Copia protein minibinder: substitutions against a helical groove

The residue that most marks this site is a tryptophan on the target, an unusually large aromatic surface set among leucines, alanines and a phenylalanine. The target is Copia protein from Popillia japonica, possibly one domain of it, and the binder is a 90-residue minibinder. All structures and outcomes here are computed, not measured, and may be mistaken.

Target sequence: MEKTSTIGSSECLLCWQQEVLECTKINQTDPDENLKKNDKKCKSIIIACLSDSYLEYVKDKDTAYDMWKSLATQFERKSMTNQLYLRRKLLSTKLLDNESLENHFIKFDEIIRELKAVGANLEETDIVCHLLLTLPKSFDNICTALETMESSKLTLEYVKSKLLDQEVKRRMNVESKNEPSAAFGSH
Starting binder sequence: GLERHKRKLALMLEGVRLRGAIRLLRRLLAAIEAKLAEIAAADAADPDPPGAGFRRRFRRYLRHVYREYREDLREYRRELARTQRRYRAV

A model of the two together, with the target as the first chain:
Amino acid sequence: MEKTSTIGSSECLLCWQQEVLECTKINQTDPDENLKKNDKKCKSIIIACLSDSYLEYVKDKDTAYDMWKSLATQFERKSMTNQLYLRRKLLSTKLLDNESLENHFIKFDEIIRELKAVGANLEETDIVCHLLLTLPKSFDNICTALETMESSKLTLEYVKSKLLDQEVKRRMNVESKNEPSAAFGSH
Amino acid sequence: GLERHKRKLALMLEGVRLRGAIRLLRRLLAAIEAKLAEIAAADAADPDPPGAGFRRRFRRYLRHVYREYREDLREYRRELARTQRRYRAV
């Protein structure tokens, strides 16, 4: 018997008291009057249960389902979830083809800063490993040279300095090939 | 009344948070797997290339954190199951 007014009225009230929050799980398309009544009650209960700081996320929603979806989205973005997202972002970071090394370091450092801000524990040696593996194969020789160094000296600041020195040397060699070799040596 | 509904709503939101963390952990594990495959392909194409020792250390690091995140994933799944049981008990 599909939602008869007689059975639905009595059993809806009892069901309403036991299962009211289930309205959040069902996107009701073309609801009957009993479903609309249950939805209105569910919305009222959600509003009564929320702290004032969360009311902005639900106040403009038409159904309990939509209120719940909005609220759930906000809770899904909590800080622990942010750390996992940022760790994945770190693994995916690469020096872009037309990107200067300086701009790449800025992007990389921002990810590290954000990770630390959400409470991530990051060993400096691991940060250096992440950075070196963002670099294209053309950096393999400098990466090998850095690997042979004593671990206590292999700080992020030192590694960046050596990578920048390598980039400057390549720029100077290109400029020397394009200009007379005496341009820098005579001064 | 209202306290029972507050408890149910809190458990529902904890379930959302746990499912979100589980989803992101699975994506992170996949990213680690992809990076390990990348390193393995580079090693196969050029055995003992410049930086091979560095890649071995980073591979060891990635395998260690992969194991740790797999354990975290198992714990989040257990906690989600506990949260669902508590919700039904309210």
């Amino acid at each position: 018997m599909e939602k008869t007014s007689t059975i639905g009225s009595s059993e809806c009230l009892l069901c309403w008291q036991q299962e009211v929050l289930e309205c959040t799980k069902i996107n009701q398309t073309d609801p009957d009057e009993n479903l609309k009544k249950n939805d209105k009650k569910c919305k009222s209960i959600i509003i009564a249960c929320l702290s004032d700081s969360y009311l902005e996320y639900v106040k403009d929603k038409d159904t309990a389902y939509d209120m719940w979806k909005s609220l759930a989205t906000q809770f899904e973005r909590k800080s622990m979830t942010n750390q996992l997202y940022l760790r994945r972002k770190l693994l995916s970071t690469k020096l872009l083809d037309n990107e200067s090394l300086e701009n790449h370091f800025i992007k990389f450092d921002e990810i590290i800063r954000e990770l630390k801000a959400v409470g991530a524990n990051l060993e400096e040696t691991d940060i250096v490993c992440h950075l070196l593996l963002t670099l294209p194969k053309s950096f393999d020789n400098i990466c090998t040279a850095l690997e042979t160094m004593e671990s206590s000296k292999l700080t992020l600041e030192y590694v960046k300095s050596k990578l920048l020195d390598q980039e400057v040397k390549r720029r100077m060699n290109v400029e020397s090939k394009n200009e007379p070799s005496a341009a820098f040596g005579s001064h | 009344g209202l306290e029972r509904h507050k408890r149910k709503l809190a458990l529902m939101l904890e379930g959302v948070r746990l499912r979100g963390a589980i989803r992101l952990l699975r994506r992170l594990l996949a990213a680690i797997e992809a990076k390990l495959a990348e390193i393995a392909a580079a090693d196969a194409a050029d055995p003992d290339p410049p930086g091979a020792g560095f890649r071995r250390r980073f591979r060891r690091y990635l395998r260690h954190v992969y194991r740790e995140y797999r354990e975290d994933l198992r714990e989040y799944r257990r906690e989600l199951a506990r949260t669902q049981r508590r919700y039904r008990a309210v």

The tryptophan is W68 of the target. In the starting model, L9, M12, L13 and V16 of the binder's first helix lie against it, and L13 also reaches the target's L71 and F75. Further along that helix, L24, L25 and L28 meet the target's T81, L84, R87 and R88. The binder's second helix covers another part of the site, with F54, F58 and Y61 near the target's C129, H130, L133 and E147. This design is the first parent.

The first mutant carries E14D, A21I and F58L, all in the binder's helices. It ranks higher than the parent. Before the change, A21 only grazes the target's L84, while I21 now lies against M80. At position 58, phenylalanine touches C129, H130 and L133 of the target; leucine keeps C129 and L133 but gives up H130. Position 14 has no lasting contact with either residue. A likely contribution is the larger greasy surface that isoleucine offers to M80, but the three substitutions arrive together and none can be credited alone. All three are carried forward, and this mutant becomes the parent.

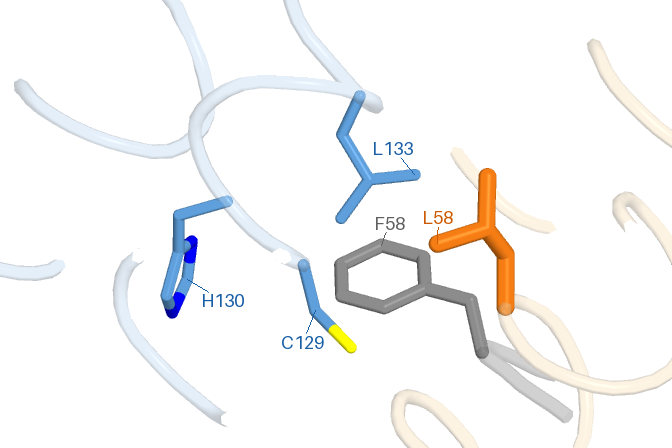
Close-up of F58L, with the old side chain in gray, the new one in orange and the target's C129, H130 and L133 in blue. Throughout, dashed lines are the polar contacts of just the one model drawn; the discussion ignores those that don't recur across predictions.

The next mutant combines L28Q, G51Y and R57H. Predicted binding is far weaker, and the model no longer places the binder on the target with any confidence, so there are no new contacts to read. In the parent, L28 rests on the target's R87 and R88, G51 makes light contact with D140 and T144, and R57 forms a salt bridge with E147. One inference is that several small losses add up: glutamine is less greasy than leucine, and histidine is a weaker partner for an acid than arginine. Which substitution matters most stays open. The parent stands.

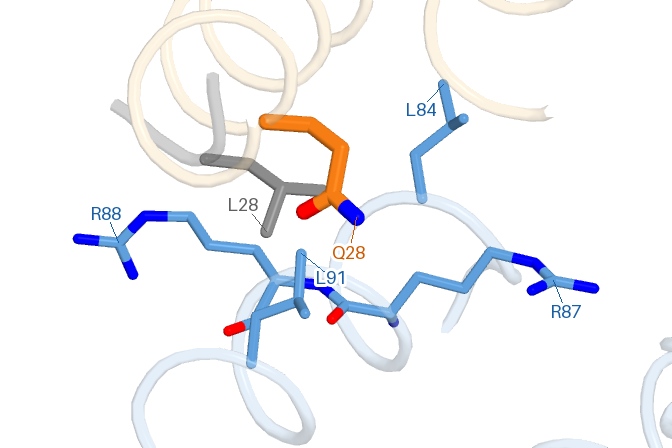
Close-up of L28Q with the target's L84, R87, R88 and L91.

H5P, I21A and L58F come next, the last two restoring the starting residues at their positions. This mutant ranks lower than the parent. P5 still touches the target's I45, as H5 does. A21 loses M80 and only brushes L84, while F58 regains H130 alongside C129 and L133. Nearby, the binder's Y61 loses its contact with C129, and L62 loses L133. The smaller side chain at 21 offers less surface to the target, which may be part of the cost, but proline in a helix can also be disruptive, and the set does not separate them. The parent is unchanged.

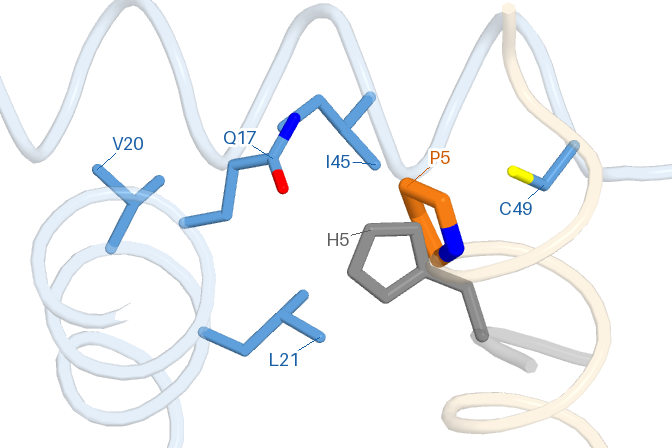
Close-up of H5P with the target's Q17, V20, L21, I45 and C49.

A single substitution follows, E38M, toward the far end of the first helix. Predicted binding is weaker. In the parent, E38 forms a salt bridge with the target's K94; M38 has no lasting contact at all. An uncharged side chain cannot make that pair, yet the contacts do not settle whether the missing charge or the methionine itself is what costs the design. E38 is retained.

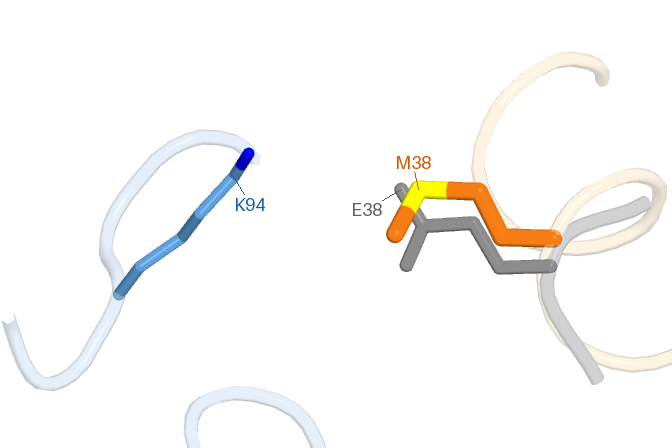
Close-up of E38M with the target's K94.

Three substitutions in the second helix make up the next mutant: F54I, L58R and D72W. It ranks far lower than the parent, and the binder shifts on the target. F54 had touched L132, C143 and E147; I54 keeps only E147. R58 finds no lasting contact where L58 had met C129 and L133. W72, by contrast, gains A120 and N121 of the target, where D72 had nothing. The shift also costs the first helix, as I21 leaves M80 and L24 leaves T81 and L84. A plausible reading is that a charged arginine suits the greasy patch at C129 and L133 poorly, though the three changes cannot be weighed separately. The parent remains in place.

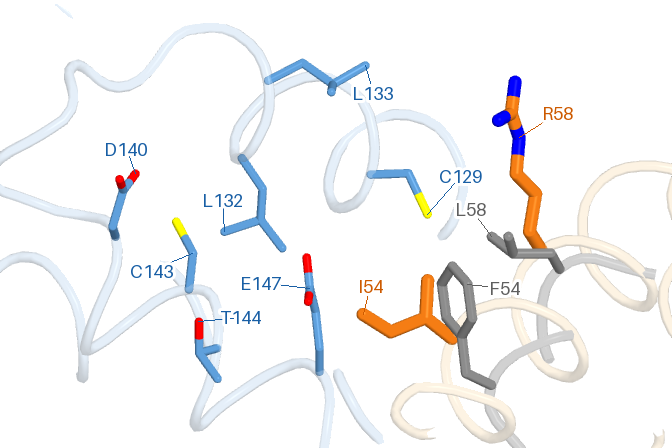
Close-up of F54I and L58R with the target's C129, L132, L133, D140, C143, T144 and E147.

The next mutant has one substitution, L24E, in the middle of the first helix. It ranks higher. L24 lies against the target's T81 and L84; E24 keeps both, adds Y85 and forms a salt bridge with R88. The binder's I21 also gains a backbone hydrogen bond to T81, and A31 now touches R88. There are costs, since the binder's R27 sits close to R88 with the same charge and Y69 no longer rests on R87. The likely reason for the gain is charge: an acid here can pair with the target's arginine without giving up the contacts leucine had. With no other change present, the improvement belongs to this substitution. E24 is carried forward along with D14, I21 and L58, and this is the new parent.

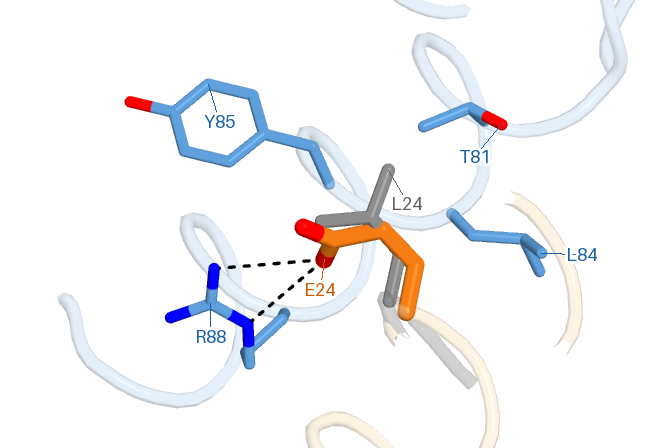
Close-up of L24E with the target's T81, L84, Y85 and R88.

E24M, K35M and F54R are then made together. The mutant ranks lower than the parent. M24 holds on to T81, L84 and Y85 but cannot form the salt bridge with R88. K35's side chain had hydrogen bonded to the backbone of L133; M35 rests on L91 instead. At position 54, phenylalanine touches C143 and its backbone hydrogen bonds to E147. Arginine there gains a salt bridge with D140 and side-chain hydrogen bonds to the backbone of L132, L135 and P136, while the bond to E147 disappears. The binder's E38 also loses K94. So new polar contacts at 54 do not rescue the set, and the lost charge pair at 24 is one possible reason. The parent keeps its place.

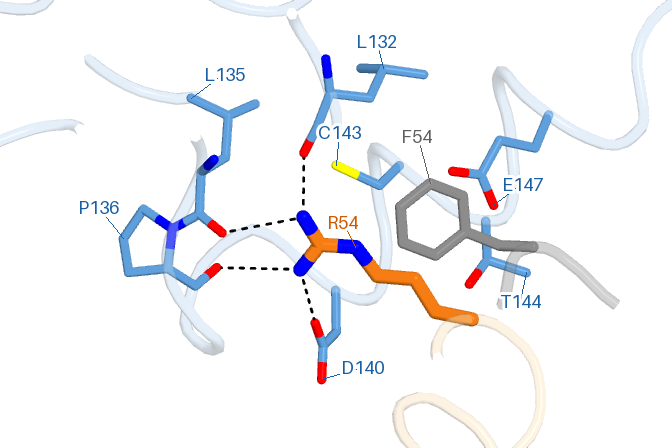
Close-up of F54R with the target's L132, L135, P136, D140, C143, T144 and E147.

R4H, R23K and E38D are three mild substitutions along the first helix. The mutant ranks level with the parent. Position 4 has no lasting contact before or after. R23 forms a salt bridge with the target's E76, which K23 does not hold, and D38 only grazes K94 where E38 had paired with it. Aspartate is a shorter acid than glutamate, which may explain the looser contact. Two charge pairs fade with no visible penalty, although one change could be masking another. Nothing is carried forward.

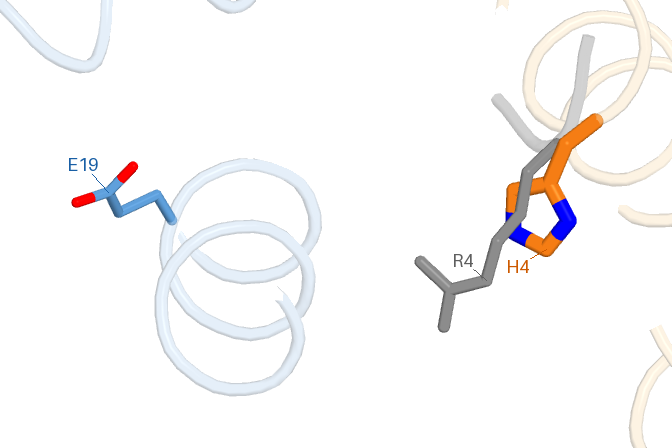
Close-up of R4H with the target's E19.

The next mutant brings R23Y, L28Q and R88L, the last being the binder's own residue 88, not the target's. Predicted binding drops a long way. Y23 has no lasting contact, so the salt bridge with E76 is gone. Q28 still touches the target's R87 and R88, as L28 does. L88 is as free of contact as R88 was. Elsewhere, E24 loses Y85, I21 loses its backbone hydrogen bond to T81, and L9 trades L21 for W68. The contacts do not fully explain so large a fall; glutamine's poorer greasy surface at 28 is one candidate among three. The parent holds.

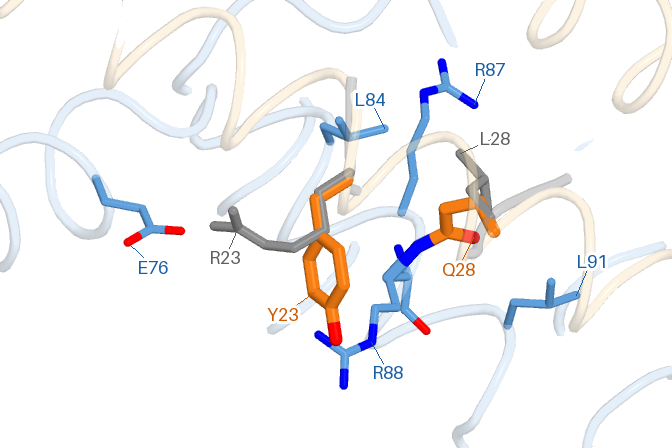
Close-up of R23Y and L28Q with the target's E76, L84, R87, R88 and L91.

V16F, G20E and P50V form another set. The mutant ranks about level with the parent, even though the binder moves. V16 touches W68, A72 and E76 of the target, and F16 holds none of them. E20 still brushes T81 but no longer E76, an acid like itself. V50 lightly meets N141 and T144. The movement strips L2, H5 and K6 of their contacts with A48, I45 and C49, while A42 and D46 pick up K137. Losses at one end may be offset by gains at the other, though the contacts cannot prove that balance. The parent is kept.

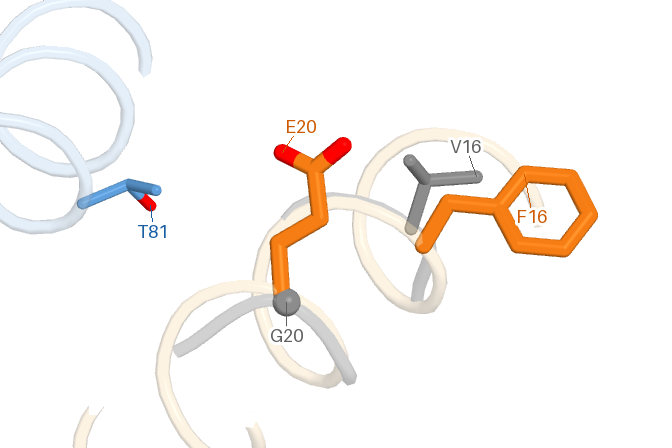
Close-up of V16F and G20E with the target's T81, the old binder laid onto the new pose.

E38A returns to the position facing K94, alone this time. The mutant ranks level with the parent. A38 has no lasting contact, so the salt bridge is lost, just as it is with methionine. Here K35's side chain gains a hydrogen bond to the backbone of L91, which may soften the loss. Since alanine holds level without the charge pair, that pair alone is a poor explanation for methionine's lower rank, although E38M was tried before E24 was in place. E38 stays.

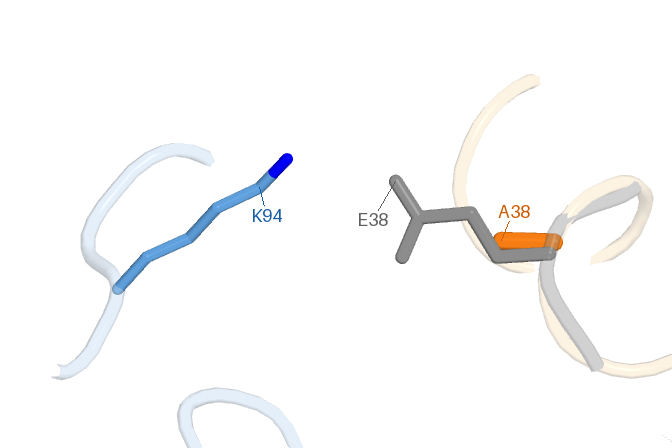
Close-up of E38A with the target's K94.

R57W is also made alone, in the second helix. This mutant ranks far lower. R57 only grazes the target's L154 in the current parent, and W57 has no lasting contact, so the direct change looks small. The effects show up elsewhere: Y61 loses its hydrogen bond to H130, L9 leaves L21, L13 leaves L71, and H5 and K8 turn to the target's W16. The inference is that a large aromatic side chain is hard to accommodate here and disturbs the rest of the interface. The fall belongs to this one substitution, and the parent keeps its arginine.

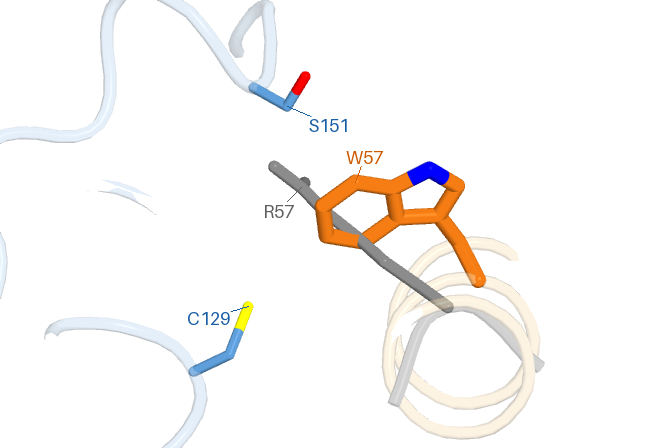
Close-up of R57W with the target's C129 and S151, the old binder laid onto the new pose.

L9D, L62F and Y76A are combined next. The mutant falls far below the parent, and the binder shifts. L9 sits against the target's L21, I46 and C49; D9 keeps no lasting contact. F62 holds L133 and adds L91, so that position loses nothing directly. Y76 had only grazed M80, and A76 does not reach it. With the shift, L2, H5 and K6 lose A48, I45 and C49, while D14 forms a salt bridge with R77. A charged aspartate is a poor match for a greasy pocket, which makes L9D the natural suspect, but the set does not isolate it. The parent stands.

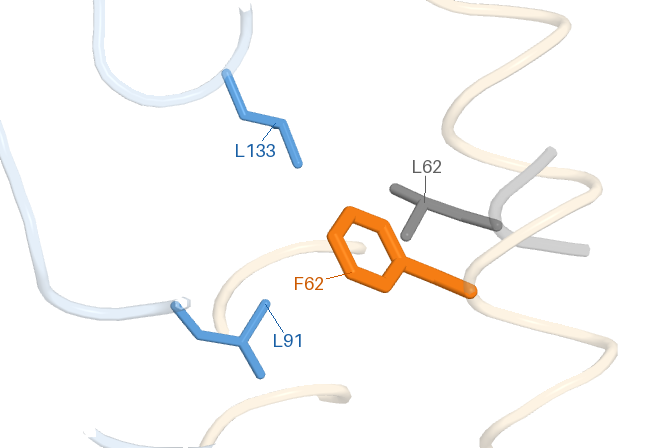
Close-up of L62F with the target's L91 and L133.

K8N is a single substitution near the start of the first helix. The mutant ranks level with the parent. K8 lies along the target's L21, while N8 only brushes it. Asparagine is shorter, which fits the lighter contact, and the level rank suggests that little depends on this touch. Lysine is kept.

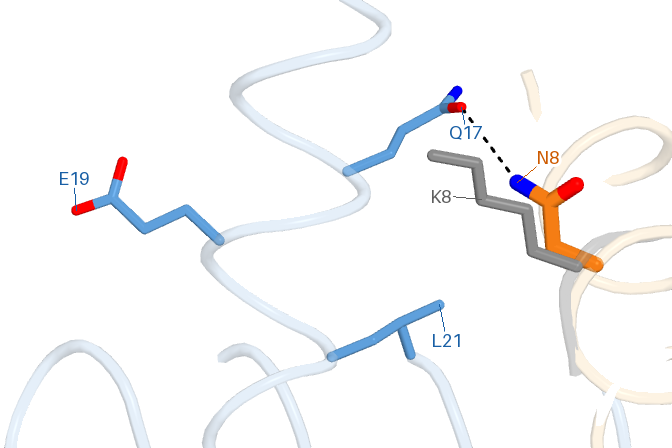
Close-up of K8N with the target's Q17, E19 and L21.

K8V, M12H and E24K are tested together. Predicted binding is much weaker. V8 still rests on L21. H12 keeps W68 and adds a hydrogen bond to it. K24 touches T81, L84 and Y85 as E24 does, but loses the salt bridge with R88. L9 also gives up L21 and C49, and L2 gives up A48. Lysine and the target's R88 carry the same charge, so repulsion in place of attraction is a reasonable inference, with the other two changes unresolved. The parent is unchanged.

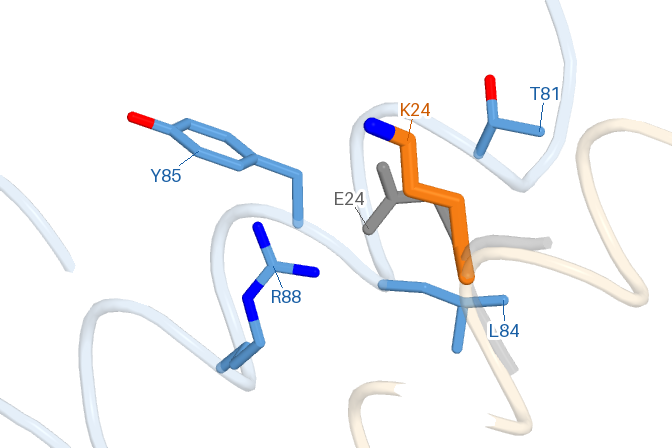
Close-up of E24K with the target's T81, L84, Y85 and R88.

K6R, V65S and Q84E make up another mutant, which neither gains nor loses rank against the parent. R6 stays on the target's C49, as K6 does, and its side chain adds a hydrogen bond to the backbone of A48. Positions 65 and 84 have no lasting contact before or after. The added bond brings no visible gain, and the parent remains the best design.

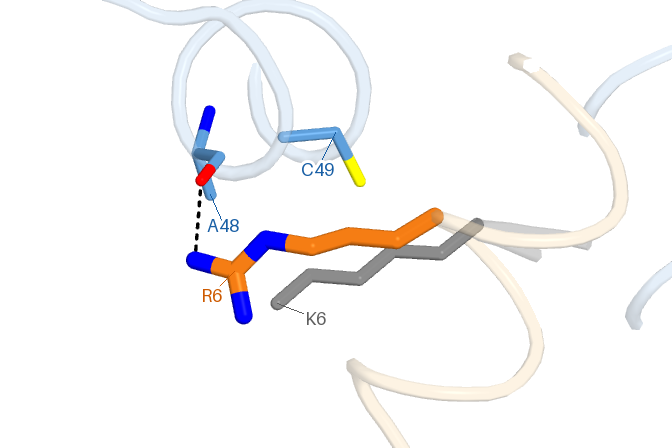
Close-up of K6R with the target's A48 and C49.

The best design is therefore the starting binder with E14D, A21I, F58L and L24E, and it ranks far higher than the start.

Best binder sequence: GLERHKRKLALMLDGVRLRGIIRELRRLLAAIEAKLAEIAAADAADPDPPGAGFRRRLRRYLRHVYREYREDLREYRRELARTQRRYRAV

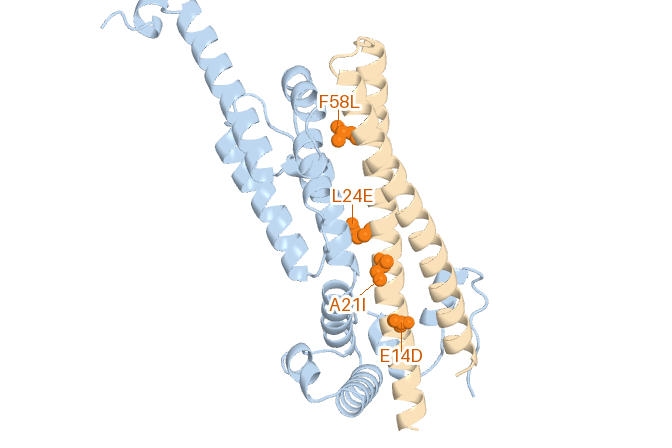
The whole final complex, with the target in pale blue, the binder in pale orange and the side chains that differ from the start as orange spheres.

Taken together, the predictions favor a binder whose first helix keeps a greasy face toward the target and places an acid at position 24. That glutamate is the clearest lesson: it outranks leucine on its own, and the sets that replace it with methionine or lysine lose the pair with R88 and rank lower. Beside it, isoleucine at 21 meets M80 and leucine at 58 meets C129 and L133. Both are favored over the starting residues, but they were only ever changed together with each other or with other positions.

Greasy side chains at 9 and 13 line the groove around L21, I46, C49, W68, L71 and F75, and a charge at 9 is best avoided, though its one test was not isolated. Leucine at 28 is the cautious choice, since both sets carrying glutamine rank far lower. In the second helix, phenylalanine at 54 looks worth keeping, with the same doubt, and arginine at 57 should not become tryptophan.

Other positions are more forgiving. Asparagine is tolerated at 8, and alanine at 38 despite the lost pair with K94, while methionine at 38 ranks lower in the earlier parent. Arginine at 6 is tolerated within its set. For this target, the predictions favor protecting the greasy groove and answering R88 with an acid over simply adding more polar contacts.